The starting design was an antibody Fv modelled against a bacterial PqqD family protein. It sat on a largely helical surface and the adjoining loops, making contact through VH, chiefly CDR-H1 and CDR-H3.

Target sequence: MVEATDPEKVQLCSRLRHRTVGDEGVLVHLQNGRVLVVNEVANYCVQALDRQPMTVAELADLVAREFAVEAAQARVDVTAFLEQMRAEQAIESVADANDVRS

Starting design: VH: EVQLVESGGGLVQPGGSLRLSCAASGFLIDLGPMHWVRQAPGKGLEWVAYINTNEGSTSYADSVKGRFTISADTSKNTAYLQMNSLRAEDTAVYYCARPLRIIRSGSRYSKFYWGQGTLVTVSS VL: DIQMTQSPSSLSASVGDRVTITCRASQSIYNNLAWYQQKPGKAPKLLIYSASTLQSGVPSRFSGSRSGTDFTLTISSLQPEDFATYYCQQSYNYRSLTFGQGTKVEIK

Here is the predicted structure of the unmutated complex.
């Protein structure tokens, strides 16, 4: 309920680098030196966030449209992806980025 | 909701030029490939051009190579087909199409979204 | 260059008939084949993708199958609204698609 109405946009951390290798993504966090390998759907999400900040709902809608998967499954997958990326300090909210940069 | 809308078709003389547009909504055009496909009156479907902006790659059918250029503008979420040195055989309805990815399948790109098409007529 | 040989070029059938349309690929394309229905003045409508997977909203009388490089579209019981032209399309080479020449299905 509360999560479904959260308008929070997230973006990639500015020090994150990413590259598509085959069907997957390789992410390098320059600040902490961590390397992550992510699957095709996660790599698509990284590419979308590299283009512009997005909410969970916006990202899930894109995934559902691009990967021919059901909306509910796309929401589950994107939520799990964002939780992983947040735990690795690879994404940030737009509000948090504004506090640091302002 | 996914939508592809072609525009820019019309009547043009041989040797002339036209630019077709494919305005996309519901997805980010630069995060996957886009195609142009045409159909001459009473004829079958013919692939024309391909672009994947993210990979920096294009390809063209032999019948249009050197005369047509596919491009995309990510800020407008729109693909283009610049058609130069037009000939009578280029008369067709032009469709844009976008493949979807199918995970866990040996047929990764067998499902497409299509636009409604725009008519190009090349005649004197 | 992958050629798709589609047959027949046209057929006439009665409502209720079983209709079979075939495409042969000039090389292995695995399951990278789609079937489309097209009515005059309209864009192609996807029926089958991945050789045998039915698109959402398409009636179950449509089915697709593959045997090696041979692909078949079957309409188990032809209906009046199935009057159209049908195309196969390979996407194994996703940078250069090819289509079969089409099969016009006419209702007697």
């Amino acid at each position: 309920m509360v999560e479904a109405t959260d308008p929070e946009k997230v973006q990639l951390c500015s020090r994150l680098r990413h590259r598509t290798v085959g069907d997957e993504g390789v992410l390098v966090h320059l600040q902490n030196g961590r390397v992550l390998v992510v699957n095709e759907v996660a790599n698509y999400c990284v590419q979308a966030l590299d283009r512009q900040p997005m909410t969970v709902a916006e990202l899930a809608d894109l995934v559902a449209r691009e990967f021919a998967v059901e909306a509910a499954q796309a929401r589950v997958d994107v939520t799990a992806f964002l939780e992983q990326m947040r735990a690795e300090q690879a994404i940030e909210s737009v509000a948090d980025a504004n506090d640091v940069r302002s | 909701e996914v939508q592809l809308v072609e525009s820019g078709g019309g009547l043009v003389q041989p040797g002339g030029s036209l630019r077709l547009s494919c305005a996309a909504s519901g997805f980010l055009i630069d995060l996957g490939p886009m195609h142009w496909v045409r159909q001459a009156p009473g004829k079958g479907l013919e692939w024309v051009a391909y672009i994947n902006t993210n990979e920096g790659s294009t390809s063209y059918a032999d019948s249009v190579k050197g005369r047509f250029t596919i491009s995309a503008d990510t800020s407008k979420n729109t693909a283009y087909l610049q058609m130069n040195s037009l000939r009578a055989e280029d008369t067709a309805v032009y469709y844009c199409a976008r493949p979807l990815r199918i995970i866990r399948s040996g047929s990764r790109y067998s499902k497409f979204y299509w636009g409604q098409g725009t008519l190009v007529t090349v005649s004197s | 260059d992958i050629q798709m040989t589609q047959s027949p070029s046209s057929l006439s059938a009665s409502v209720g008939d079983r209709v079979t349309i075939t495409c042969r690929a000039s090389q292995s394309i695995y399951n990278n084949l789609a079937w489309y229905q097209q009515k005059p003045g309209k864009a192609p409508k996807l029926l089958i993708y991945s050789a045998s997977t039915l698109q959402s909203g398409v009636p179950s009388r449509f089915s697709g199958s593959r045997s090696g490089t041979d692909f078949t579209l079957t309409i188990s019981s032809l209906q009046p609204e199935d009057f159209a032209t049908y195309y196969c399309q390979q996407s194994y080479n996703y940078r250069s698609l090819t289509f079969g020449q089409g099969t016009k299905v006419e209702i007697k």

All structures and substitution effects were inferred from computational predictions, and none was measured. Numbering is sequential along each chain; binder residues are marked VH or VL, and unmarked residues belong to the target.

In CDR-H1, VH L28 and VH L31 lay against a patch formed by target Y44, Q47, A48 and L62, beside a salt bridge from VH D30 to R51. In CDR-H3, VH R98, VH R101 and VH R108 engaged the acidic residues D23, E40 and E66, while VH L100 and VH I103 covered V41, F67 and A68. VH V2, VH G26 and VH Y113 gathered around R65. Each mutant was made from and compared with the current lead, initially this design.

VH L31M replaced the CDR-H1 leucine that rested on target Y44, Q47 and A48. Predicted affinity fell, and the leucine was kept. The mutant could not be placed reliably, so its contacts were unknown. A flexible, unbranched methionine may have fitted this helical surface less snugly than leucine, despite being similarly nonpolar.

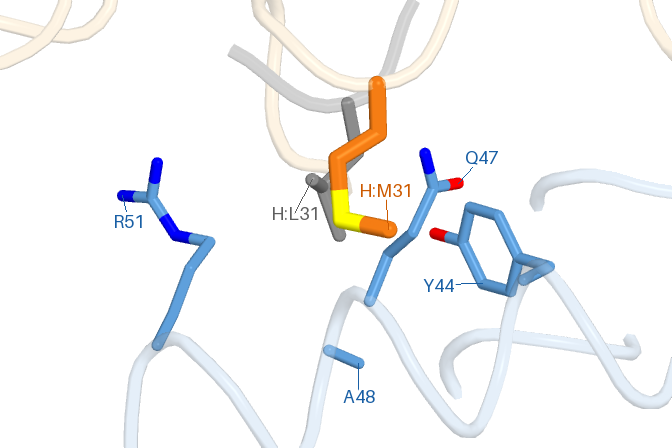
VH L31M, with the old side chain in gray, the new one in orange, and target Y44, Q47, A48 and R51 in blue. Here and below, any dashes link polar atoms that lie close in one sampled model; a bond that most other predictions lack is treated as absent in the text.

VH S107D put an acid at a CDR-H3 position that had no consistent contact with the target. The substitution was predicted to be beneficial and was carried forward. The aspartate made no lasting contact either, but VH R101 gained a backbone-to-backbone hydrogen bond with A68, while VH L100 lost its contact with that residue. This suggested an indirect effect on how the loop settled.

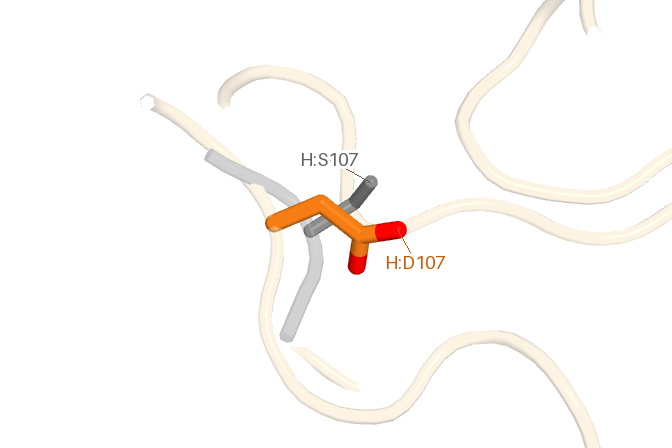
VH S107D, with no target residue near enough to be drawn.

VH L31T placed a small, polar side chain where leucine met Y44, Q47 and A48. The mutant was a much poorer predicted binder than the current lead. No dependable binding geometry emerged; threonine, shorter and branched next to the backbone, probably could not cover the same nonpolar surface.

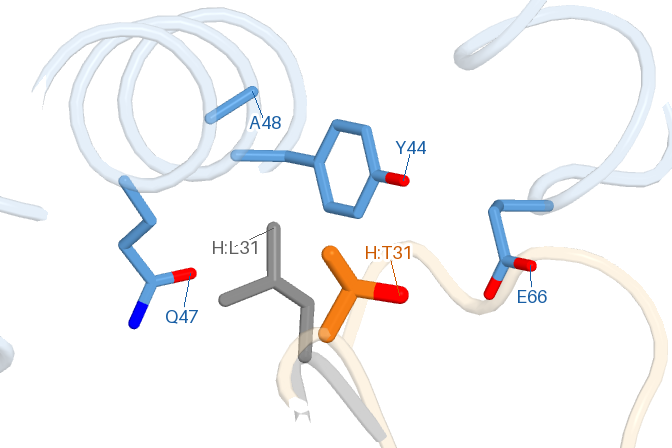
VH L31T superimposed on the lead's pose, with target Y44, Q47, A48 and E66.

VH G26Q and VH R108H were introduced together. The glycine backbone had hydrogen-bonded to R65, and the arginine had formed salt bridges with D23 and E40. The pair was computed to be strongly unfavorable, and the arrangement of the complex became uncertain. A shorter, mostly uncharged histidine would struggle to keep those bridges, and glutamine might have restricted the CDR-H1 backbone, but the two effects could not be separated.

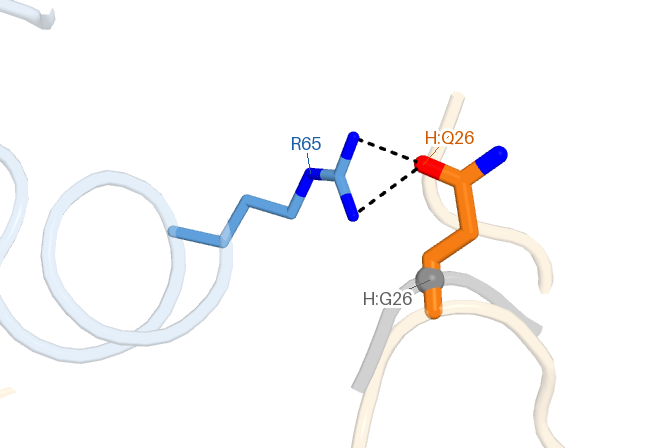
VH G26Q beside target R65.

VH L31R brought a positive charge to the leucine site over Y44, Q47 and A48. Predicted affinity fell sharply, and the new contacts could not be assigned with confidence. Arginine would be costly to shield from water on this patch and might also have been repelled by nearby R51.

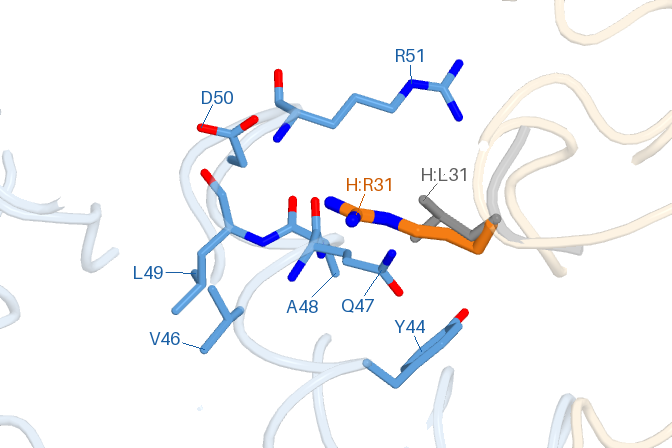
VH L31R superimposed on the lead's pose, with target Y44, V46, Q47, A48, L49, D50 and R51.

VH L28F and VH L100I altered two leucines, the first touching A48, R51 and L62 in the current lead and the second touching E66. Predicted affinity rose substantially, and both substitutions were retained. The phenylalanine kept the earlier contacts and extended to Q52 and M54, while the isoleucine lay against F67 and A68. VH D30 no longer nestled against R51, although their salt bridge remained. Fuller nonpolar coverage was a plausible cause of the gain, but neither substitution was examined alone.

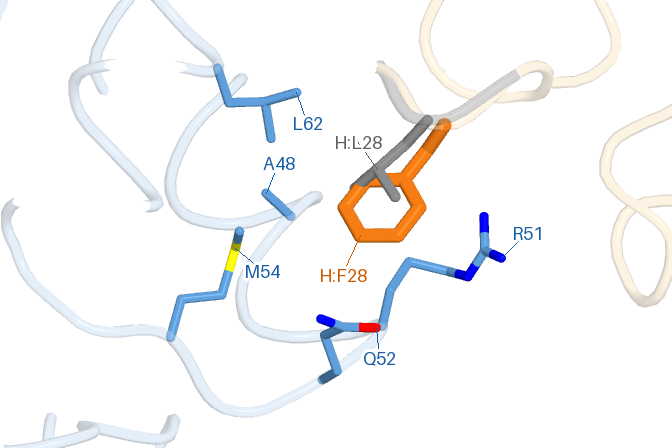
VH L28F among target A48, R51, Q52, M54 and L62.

VL Y30D exchanged a CDR-L1 tyrosine that had no persistent target contact for aspartate. This mutant was a better predicted binder and became the current lead. The aspartate also stayed out of regular contact, so the interface contacts did not explain the improvement.

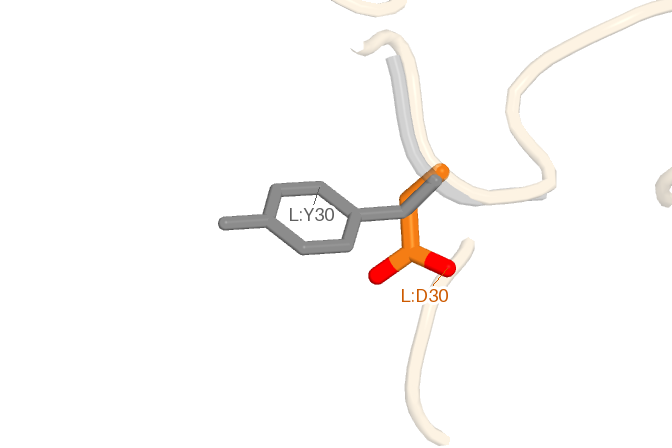
VL Y30D, with no target residue close enough to appear.

VH F28T removed the aromatic ring that now lay against A48, R51, Q52 and L62. The substitution was expected to hurt binding considerably. The mutant had no well-defined placement on the target, and threonine was probably too small and polar to span a patch that both leucine and phenylalanine had occupied.

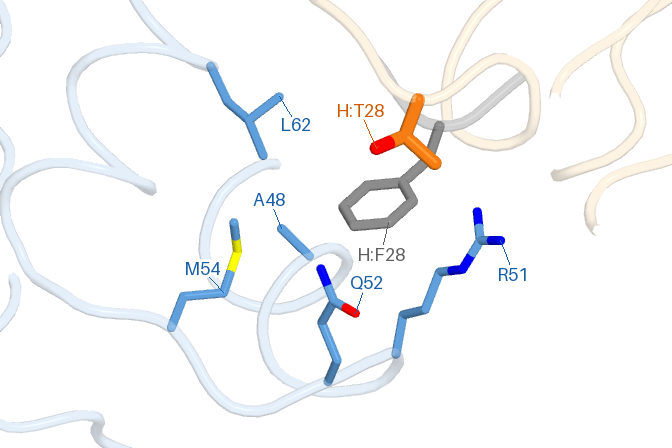
VH F28T with target A48, R51, Q52, M54 and L62.

VH G26R and VH Y113T changed two neighbours of target R65. The glycine had hydrogen-bonded to it through its own backbone, while the tyrosine had leaned on R65 and hydrogen-bonded to its main chain. The combination was computed to be unfavorable and was not retained. VH R26 preserved the backbone bond and touched R65, but brought like charges together, and VH T113 had no stable contact. VH R98 gained a hydrogen bond to the R65 backbone, and VH R101 gained packing and a salt bridge with E66. Meanwhile, VH V2 lost contact with R65, as did VH F27 and VH I100 with E66. Repulsion, loss of the tyrosine or both may have outweighed the new interactions.

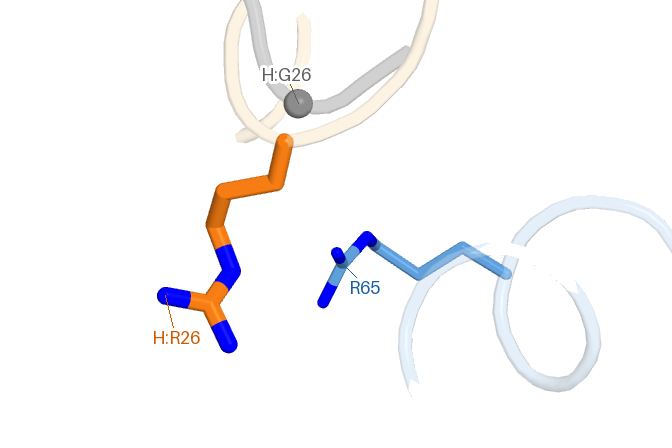
VH G26R next to target R65.

VH R98F substituted an aromatic ring for the CDR-H3 arginine that formed a salt bridge with E66. It was predicted to be highly deleterious. The bound arrangement was too uncertain to interpret, but phenylalanine cannot supply a countercharge to glutamate, making loss of the bridge a likely cause.

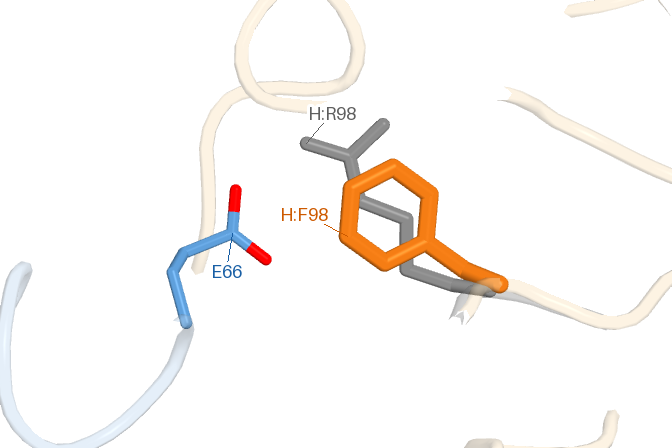
VH R98F overlaid on the lead's pose, with target E66.

VH F28D put a carboxylate in place of the ring contacting A48, R51, Q52 and L62. Predicted affinity dropped steeply. The aspartate formed a salt bridge with R51, and new packing appeared between VH L31 and R51 and between VH R108 and D23, but the ring's packing was gone. As with threonine, the result suggested that this position needed nonpolar bulk, for which an added charge pair was a poor exchange.

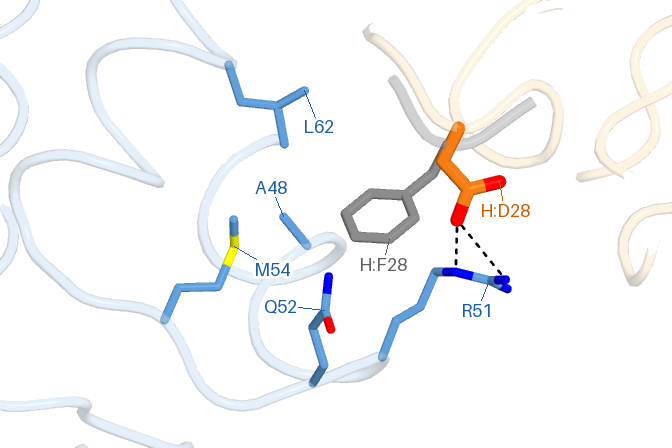
VH F28D with target A48, R51, Q52, M54 and L62.

VH R101L and VH R108F made two CDR-H3 arginines hydrophobic. VH R101 had paired with E40, rested on F67 and formed main-chain hydrogen bonds with E66 and A68; VH R108 had bridged D23 and E40. The double mutant was a far poorer predicted binder, and its position on the target was unresolved. Leaving D23 and E40 without positive partners was the probable reason, although each arginine's share was unknown.

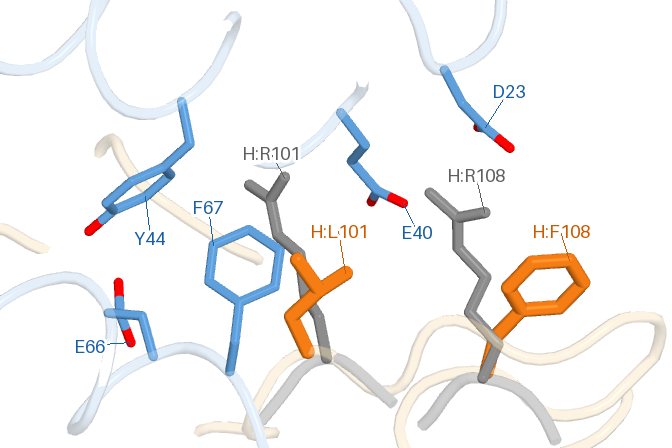
VH R101L and VH R108F overlaid on the lead's pose, with target D23, E40, Y44, E66 and F67.

VH L31I and VH R108Q changed the leucine on Y44, Q47 and A48 and the arginine paired with D23 and E40. Together they were computed to be markedly unfavorable. The isoleucine kept Y44 and Q47 but lost A48, and the glutamine only grazed D23, with both salt bridges absent. VH N54 gained a hydrogen bond to Q47, which apparently could not offset the lost charge, the altered branching or their combination.

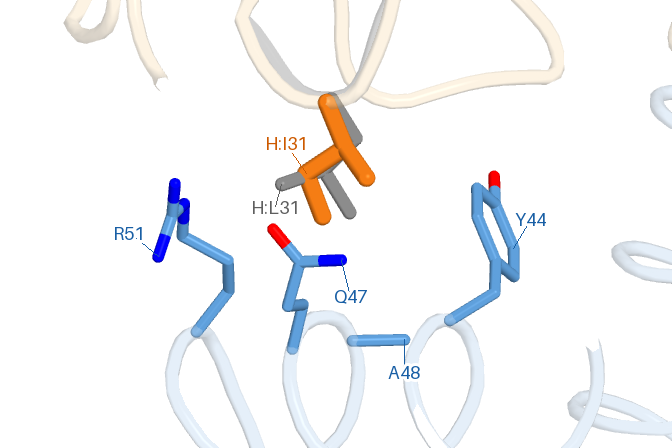
VH L31I against target Y44, Q47, A48 and R51.

VH L31Y enlarged the side chain on Y44, Q47 and A48, while VH N54P replaced a CDR-H2 asparagine that only brushed Q47. The pair was expected to hurt binding greatly. The tyrosine nevertheless kept the leucine's contacts, reached R51 and hydrogen-bonded to the Q47 backbone, whereas the proline made no sustained contact. These contacts did not readily explain the decline; crowding by the ring or a proline-induced change in CDR-H2 remained possible.

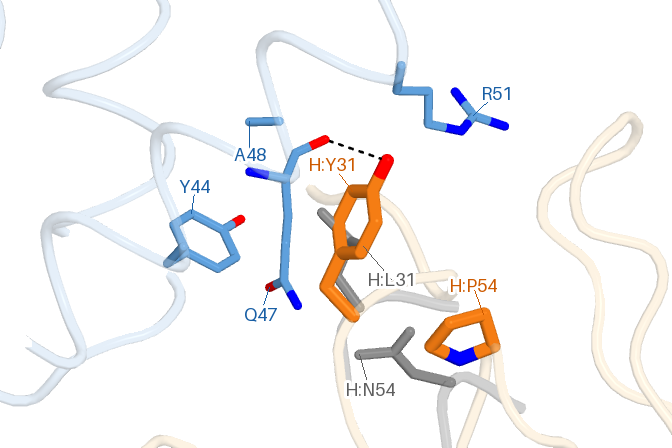
VH L31Y and VH N54P with target Y44, Q47, A48 and R51.

VH D30N converted the aspartate that formed a salt bridge with R51 into its neutral amide. The substitution was predicted to be strongly deleterious. The asparagine made only glancing contact with R51. Because the two side chains are almost the same size and shape, the loss of charge was the most likely cause.

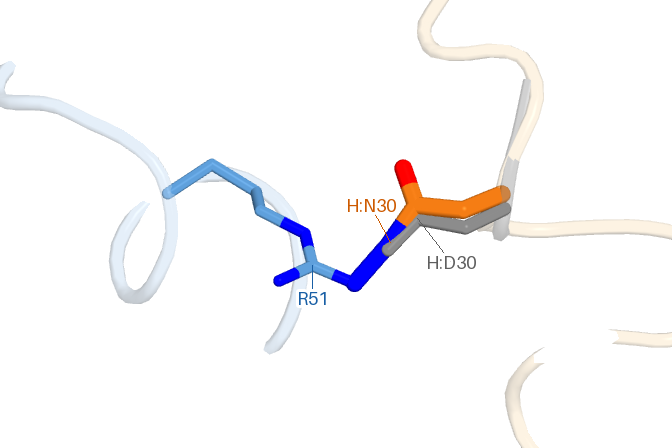
VH D30N beside target R51.

The best design overall carried VH L28F, VH L100I, VH S107D and VL Y30D. It was a much better predicted binder than the starting design, and its interface was modelled with confidence.

Final design: VH: EVQLVESGGGLVQPGGSLRLSCAASGFFIDLGPMHWVRQAPGKGLEWVAYINTNEGSTSYADSVKGRFTISADTSKNTAYLQMNSLRAEDTAVYYCARPIRIIRSGDRYSKFYWGQGTLVTVSS VL: DIQMTQSPSSLSASVGDRVTITCRASQSIDNNLAWYQQKPGKAPKLLIYSASTLQSGVPSRFSGSRSGTDFTLTISSLQPEDFATYYCQQSYNYRSLTFGQGTKVEIK

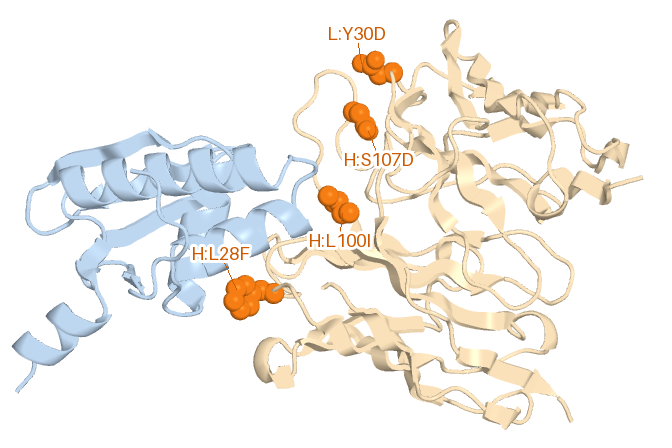
The final complex, with the target in pale blue, the binder in pale orange and the side chains that differ from the start as orange spheres.

Taken together, the predictions favored a binder that combined closely fitted nonpolar side chains with complementary charges. In CDR-H1, they favored a large hydrophobe at VH 28, with phenylalanine covering A48, R51, Q52 and L62 in the best design, along with leucine at VH 31 against Y44, Q47 and A48 and an acid at VH 30 facing R51. In CDR-H3, they favored arginine at VH 98 for E66 and, on the evidence of double mutants only, at VH 101 and VH 108 for the acidic patch of E40 and D23. Isoleucines at VH 100 and VH 103 covered the surface around F67, while VH G26 and VH Y113 held R65. Aspartates at VH 107 and VL 30 were predicted to help without steady contact. The predictions disfavored small polar residues at VH 28, every tested replacement of VH L31 (isoleucine and tyrosine only in double mutants), neutralizing the binder's salt-bridge partners, and placing a positive charge beside R65 while removing the tyrosine there.